Reading a Minibinder Interface on an FMN Reductase-Like Domain

The surface this binder covers is one face of a helix and the loops beside it. The helix displays small alanines, a tryptophan and glutamates, while the loops offer backbone groups, a proline and an arginine. The target is an NADPH-dependent FMN reductase-like domain-containing protein from Actinomycetota, and the binder is a 79-residue helical miniprotein. All structures and binding outcomes here are computed, and none has been measured.

Target sequence: MAVLLVVHHSPGPSLGAMLEQVLVGADAAGITGVEIRSVDALNAHASMVQAADGIILGTPANLGYMSGALKHFFDTTYNECLGATDSMPYGVFIHGESDTSGALLGITKIVTGLRWRLAQPDLSCIGAPDQSMLEACWELGAAMAAGLMDLPQA

Starting binder: MSLDELFEKYRKKQKKEIFNSYFNFFKVIFKKAREEGDLEKFLKLMERMAERVEKYDEEAEKIFKEFFEELEKELEKEE

The predicted pose of the binder on its target:
Amino acid sequence: MAVLLVVHHSPGPSLGAMLEQVLVGADAAGITGVEIRSVDALNAHASMVQAADGIILGTPANLGYMSGALKHFFDTTYNECLGATDSMPYGVFIHGESDTSGALLGITKIVTGLRWRLAQPDLSCIGAPDQSMLEACWELGAAMAAGLMDLPQA
Amino acid sequence: MSLDELFEKYRKKQKKEIFNSYFNFFKVIFKKAREEGDLEKFLKLMERMAERVEKYDEEAEKIFKEFFEELEKELEKEE
């Protein structure tokens, strides 16, 4: 059973709606052999990342950066994941009111150091998510989960 | 050429792991769309995903468009 880990901190309705679509997409009918594990960034630890076969990161762009919760997740897991999670396929969804580029840049620098690999285009939403953005979130979840199908069982 | 062979052909052409996720996803959604009789919804989804990929990688877009054109030809044969 492959594991898709979704690490997020979703204090508001906009990012929460995006997260819901990611989780629904990851659990889409026809995707088999993939377990979806969703956890708040403040409760995630390195053992969860080491057990995952793929990861999706969700964050608001608070004050131009990733949430303090997601940064805390990286700060507390980085050293234990370094060298232990090489080639981790990852995806990202970000919500902000005006600018998400700082949050994306911050995440990219960290995951580059971890040697994770981008498995789906990053999703950035400015303002309230419209139908097209919610569909893209569903597709992110579904594509990440489908990409883990057919992995050898340990 | 069968549809399974077509999906595998383009999975082997991919040069970035990002395409492996797309082709597995397309297989899942295509199978569902055939069972529901709604291939138009599947094709619209593929077009939308191609538009998102274009922003990130022009070579990836080219391979994706080749796949889409060939898939449409194979689907026309099944009419």

Each design mutates the running best and is compared with it. Initially, the binder's second and third helices make the contacts.

We begin with Glu17→Ala + Ser21→Thr in the second helix. Glu17 forms a salt bridge with target Arg117, and Ser21 grazes target Ala119, Gln120 and Gly147. Predicted affinity turns out lower. The complex cannot be modelled reliably, and this pair alone cannot tell us which mutation is responsible.

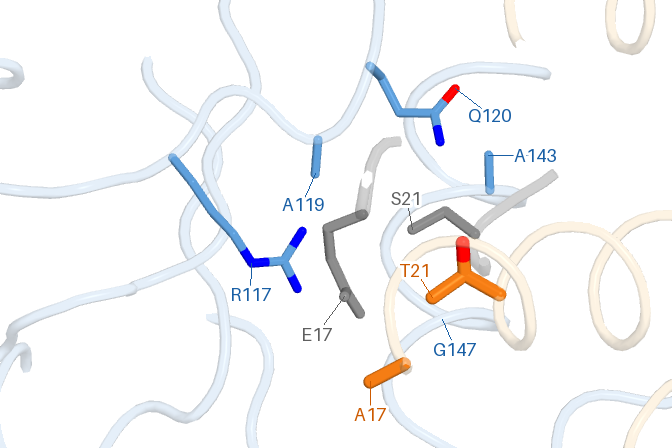
Glu17→Ala + Ser21→Thr near target Arg117, Ala119 and Gln120, with old side chains gray, new ones orange and target residues blue. Only one of the repeated predictions is pictured each time, with dashes for its possible hydrogen bonds; the discussion ignores those that don't recur across predictions.

Now take Ser21→Thr alone, adding a methyl group at that glancing contact. The modelled binder plausibly binds about the same, though its placement is uncertain. This suggests that the previous loss involves Ala17, alone or in combination.

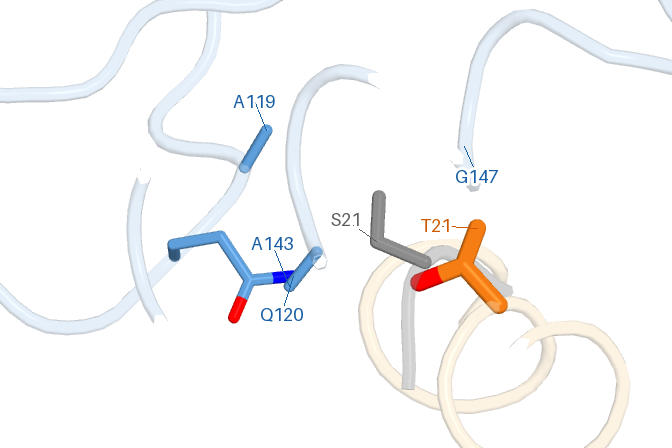
Ser21→Thr near target Ala119, Gln120 and Gly147.

Tyr56→Met, in the third helix, replaces a ring that rests on target Pro121 and hydrogen-bonds to the Asp122 backbone. The predicted hold is essentially unchanged. No dependable pose emerges, but since methionine cannot donate that hydrogen bond, the bond may contribute little.

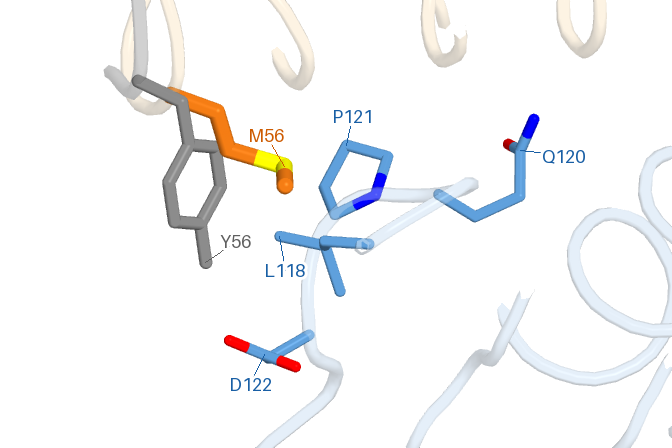
Tyr56→Met laid onto the earlier pose, beside target Pro121 and Asp122.

Glu17→Ser removes the charge that pairs with target Arg117. This is predicted to leave binding about as it is. A backbone hydrogen bond now links Ser17 to Arg117, so the salt bridge seems replaceable.

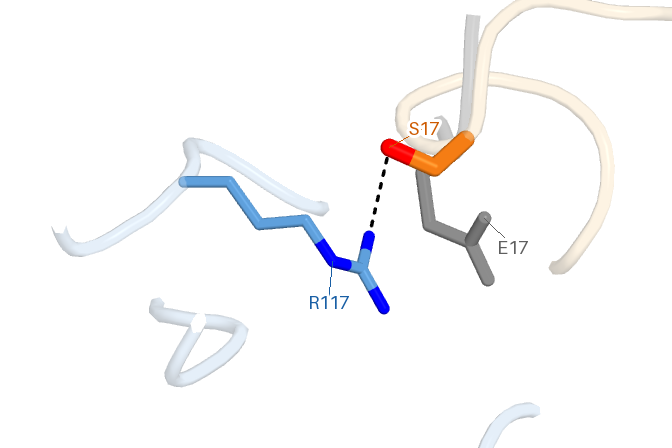
Glu17→Ser beside target Arg117.

Arg52→Met changes a third-helix residue that touches target Ala136 and pairs with Glu139. Given this mutation, the binder is expected to bind worse. Its pose is unresolved; perhaps the flexible methionine gives up the salt bridge without supplying enough packing in return.

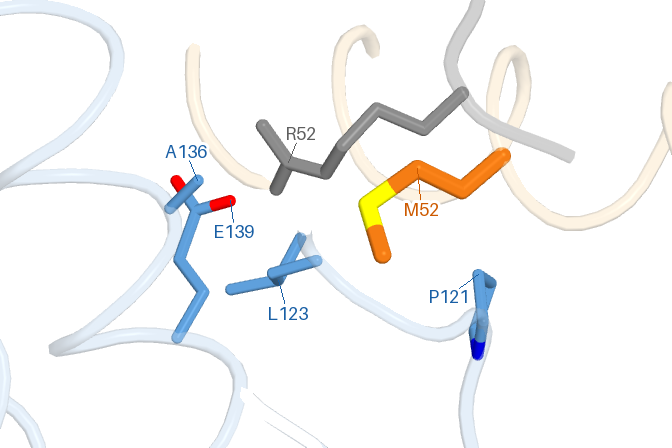
Arg52→Met near target Ala136 and Glu139.

Phe25→Met + Tyr56→Met replaces two rings, Phe25 against target Trp138, Ala142 and Ala143, and Tyr56 against Pro121. Computed affinity comes out lower, with no trustworthy pose. Because Met56 alone is tolerated, suspicion falls on Met25. Small alanines leave a flat patch that a ring probably covers better.

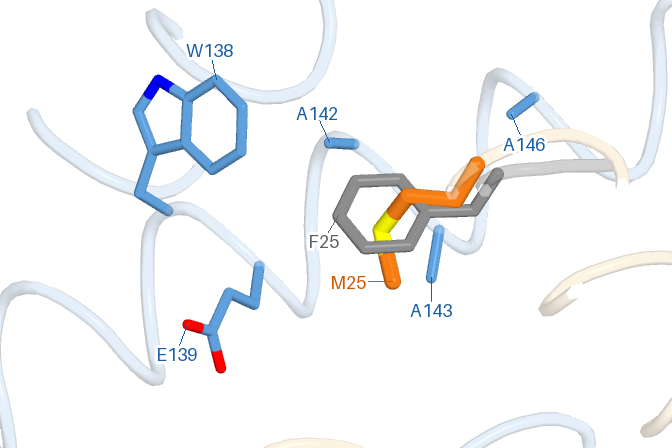
Phe25→Met near target Trp138, Ala142 and Ala143.

Phe25→Tyr + Arg52→Ile adds a hydroxyl to the ring over those alanines and removes the arginine paired with target Glu139. The modelled binder plausibly binds worse. Without a reliable pose we cannot divide the blame, although isoleucine, like methionine, offers neither a charge nor a ring.

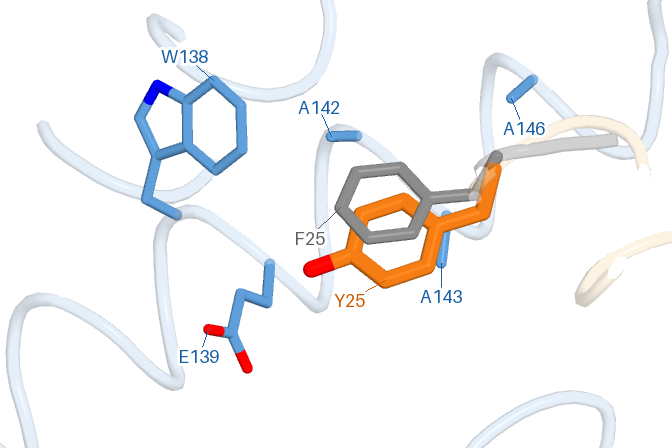
Phe25→Tyr near target Trp138, Ala142 and Ala143.

Arg52→Phe exchanges the same arginine, with its contacts to target Ala136 and Glu139, for an aromatic side chain. The predicted hold tightens, and this becomes the running best. The binder shifts, and Phe52 lies against target Leu118, Ala119, Gln120 and Pro121. Elsewhere, binder Asn24 reaches target Met149, binder Lys32 meets Trp138, and binder Lys41 pairs with Glu135. Binder Glu17 and Arg48 lose their salt bridges to Arg117 and Glu135, respectively. A broad, rigid ring apparently suits this loop in a way that the aliphatic replacements do not.

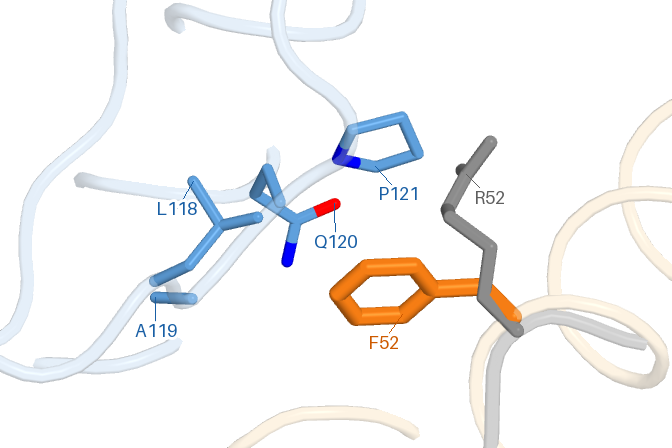
Arg52→Phe beside target Leu118 to Pro121, with the old binder laid onto the new pose.

Leu45→Phe enlarges a third-helix residue that contacts target Glu139. The predicted effect is to weaken binding greatly. No credible pose shows why, but a bulky ring may crowd the glutamate or the binder's own helices.

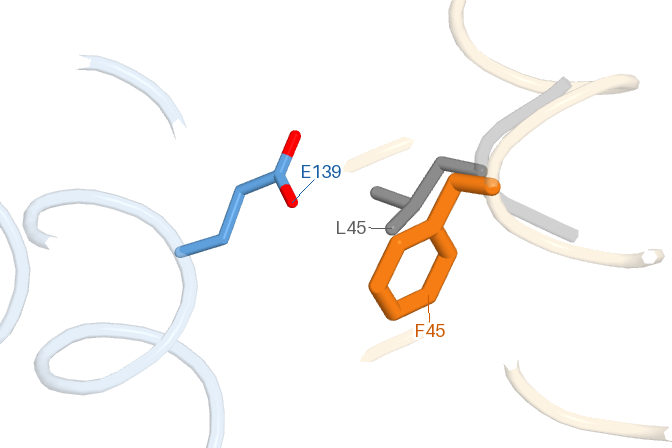
Leu45→Phe beside target Glu139.

Lys41→Val replaces the third-helix lysine paired with target Glu135. The binder is now expected to bind far worse, and its position is uncertain. Valine cannot form the salt bridge and is less comfortable in a helix, so either effect could contribute.

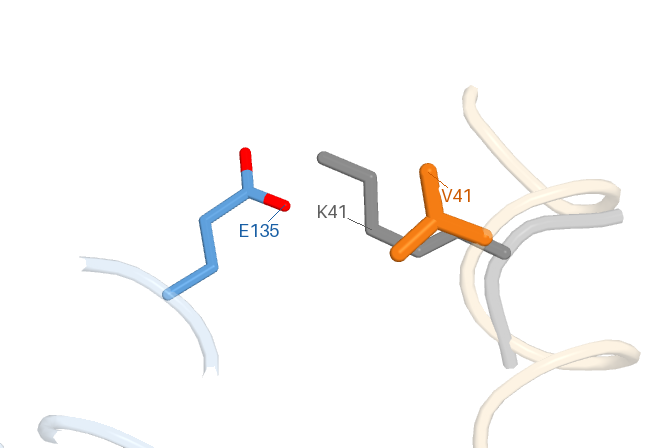
Lys41→Val laid onto the earlier pose, beside target Glu135.

Phe25→Tyr + Phe52→Trp alters the ring on target Glu139, Ala142 and Ala143 and the ring on the Leu118 to Pro121 loop. Predicted affinity turns out about the same, so the Phe52 design remains the running best. Trp52 keeps the loop contacts, while Tyr25 keeps the alanines but loses Glu139. Both sites seem to accept another aromatic, though opposing effects could cancel.

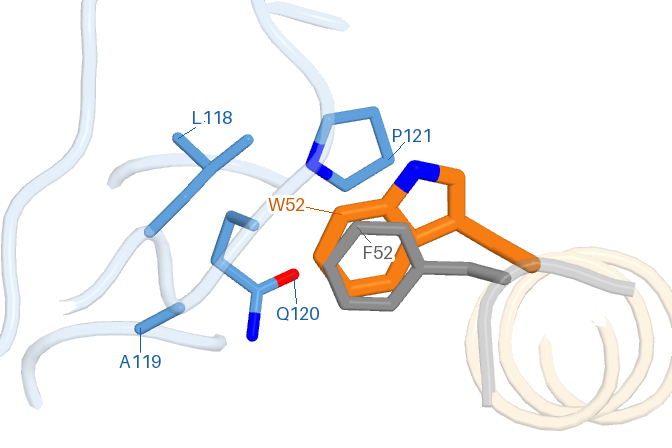
Phe52→Trp beside target Leu118 to Pro121.

Val28→Leu + Ile29→Tyr enlarges two second-helix neighbours. Val28 only brushes target Ala29, Gly30 and Ile31, and binder Ile29 leans on target Trp138. The modelled binder plausibly binds better, and both mutations carry forward. Leu28 settles against Gly30 and Ile31, while Tyr29 contacts Trp138 and Glu139 and hydrogen-bonds to the latter. Leucine's longer reach and tyrosine's ring and hydroxyl may each help, but their contributions are not separated.

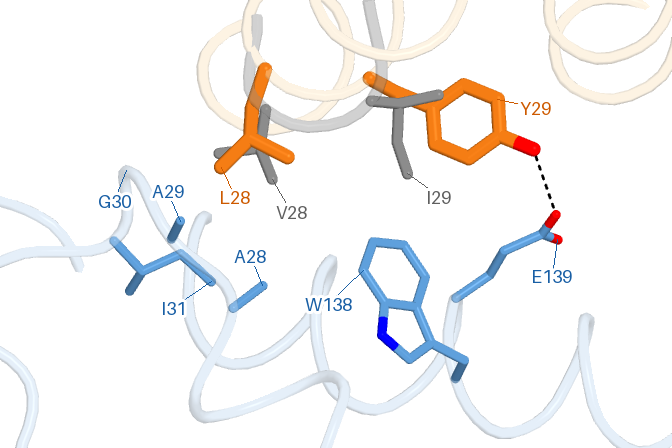
Val28→Leu + Ile29→Tyr near target Gly30, Ile31, Trp138 and Glu139.

In Ser21→Gln + Met49→Trp, the serine lies at the edge of target Gln120 and Gly147, and the third-helix methionine touches Pro121. The predicted hold loosens sharply. Gln21 now presses on Gly147, and Trp49 meets Gln120 and Ala143. These contacts do not explain the loss, although the added bulk may disturb how the helices sit.

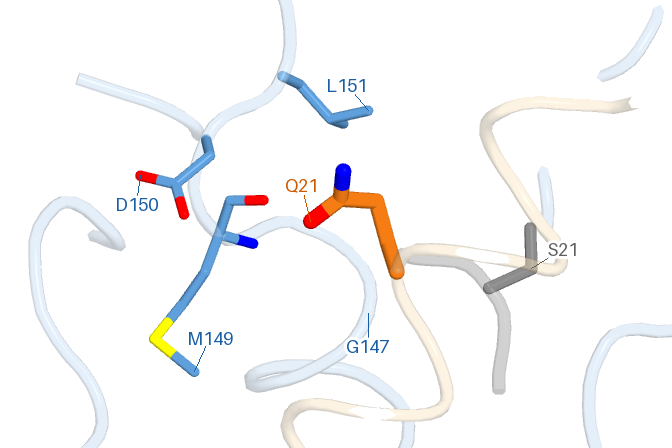
Ser21→Gln near target Gly147, Met149 and Asp150, with the old binder laid onto the new pose.

Lys32→Arg changes the second-helix residue lying against target Trp138 while keeping its charge. This is predicted to strengthen binding, and it joins the running best. Arg32 has the same partner, so no new contact accounts for the gain. Its flat guanidinium group may simply suit the indole ring better.

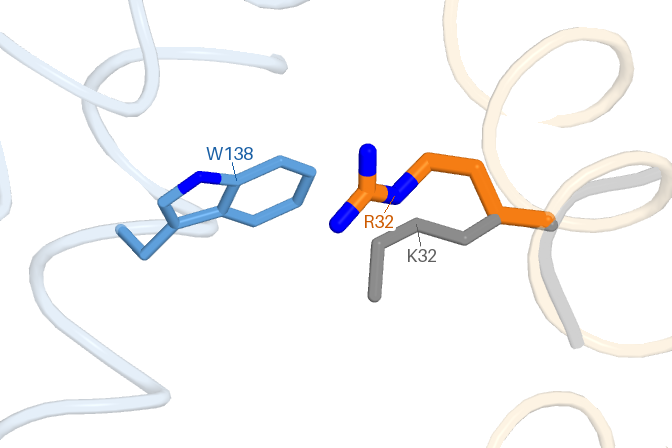
Lys32→Arg beside target Trp138.

Arg11→Lys changes a first-helix residue with no lasting target contact. With it, the binder is expected to bind worse. Lys11 skims target Asp150 and binder Tyr56 gains Leu118. However, binder Ile18 loses Arg117 and Ala119, and binder Tyr22 loses its hydrogen bond to the Ala119 backbone. The cost is probably indirect, through poorer seating on that loop.

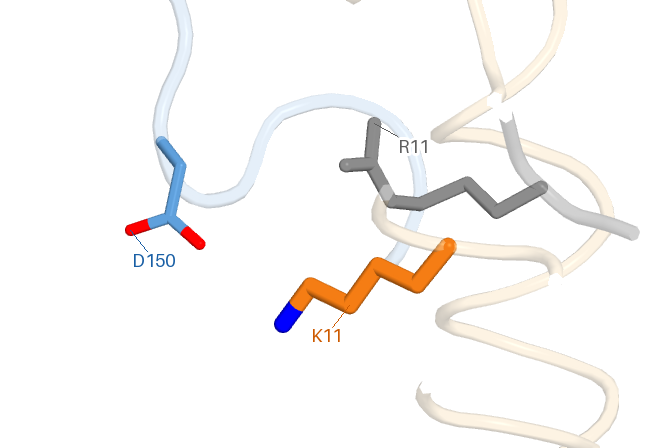
Arg11→Lys near target Asp150.

Leu28→Ala + Leu45→Ala shortens one leucine resting on target Gly30 and Ile31 and another now only skirting Glu139. Computed affinity turns out much lower, and no reliable pose is found. Lost interface packing or lost support within the binder could be responsible, and neither mutation is isolated.

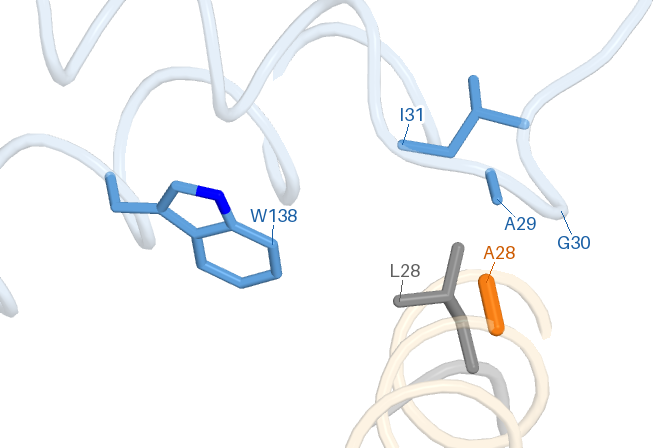
Leu28→Ala near target Ala29, Gly30 and Ile31.

The best design overall therefore carries Val28→Leu + Ile29→Tyr + Lys32→Arg + Arg52→Phe. It is predicted to bind far better than the starting binder, and its interface is modelled with confidence.

Final binder: MSLDELFEKYRKKQKKEIFNSYFNFFKLYFKRAREEGDLEKFLKLMERMAEFVEKYDEEAEKIFKEFFEELEKELEKEE

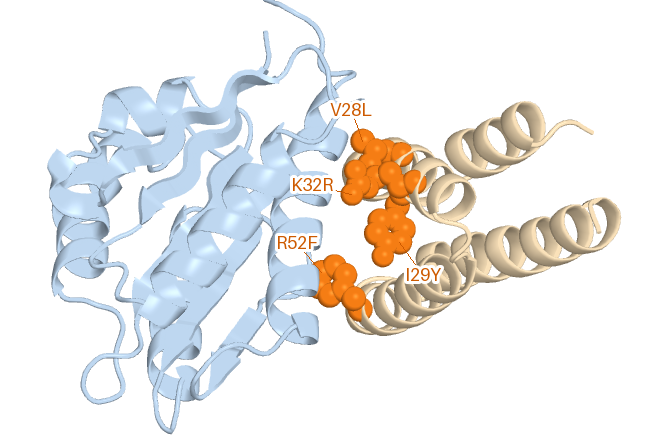
The final complex, with the target pale blue, the binder pale orange and side chains that differ from the start as orange spheres.

For this target, the predictions favor aromatic rings at binder position 52, against the Leu118 to Pro121 loop, and position 25, over Ala142 and Ala143. They favor the pairing of binder Leu28 on target Gly30 and Ile31 with binder Tyr29 on Trp138 and Glu139, plus binder Arg32 against Trp138. Polar contacts complete the modelled interface: binder Tyr22 and Asn24 hydrogen-bond to the target backbone at Ala119 and Ala146, and binder Arg48 pairs with Glu139.

The predictions also favor keeping binder Arg11, Lys41 and Leu45, although none is a main contact in the final model. They argue against methionine at position 52 and probably at 25, phenylalanine at 45, enlarging 21 and 49 together, and trimming 28 and 45 together.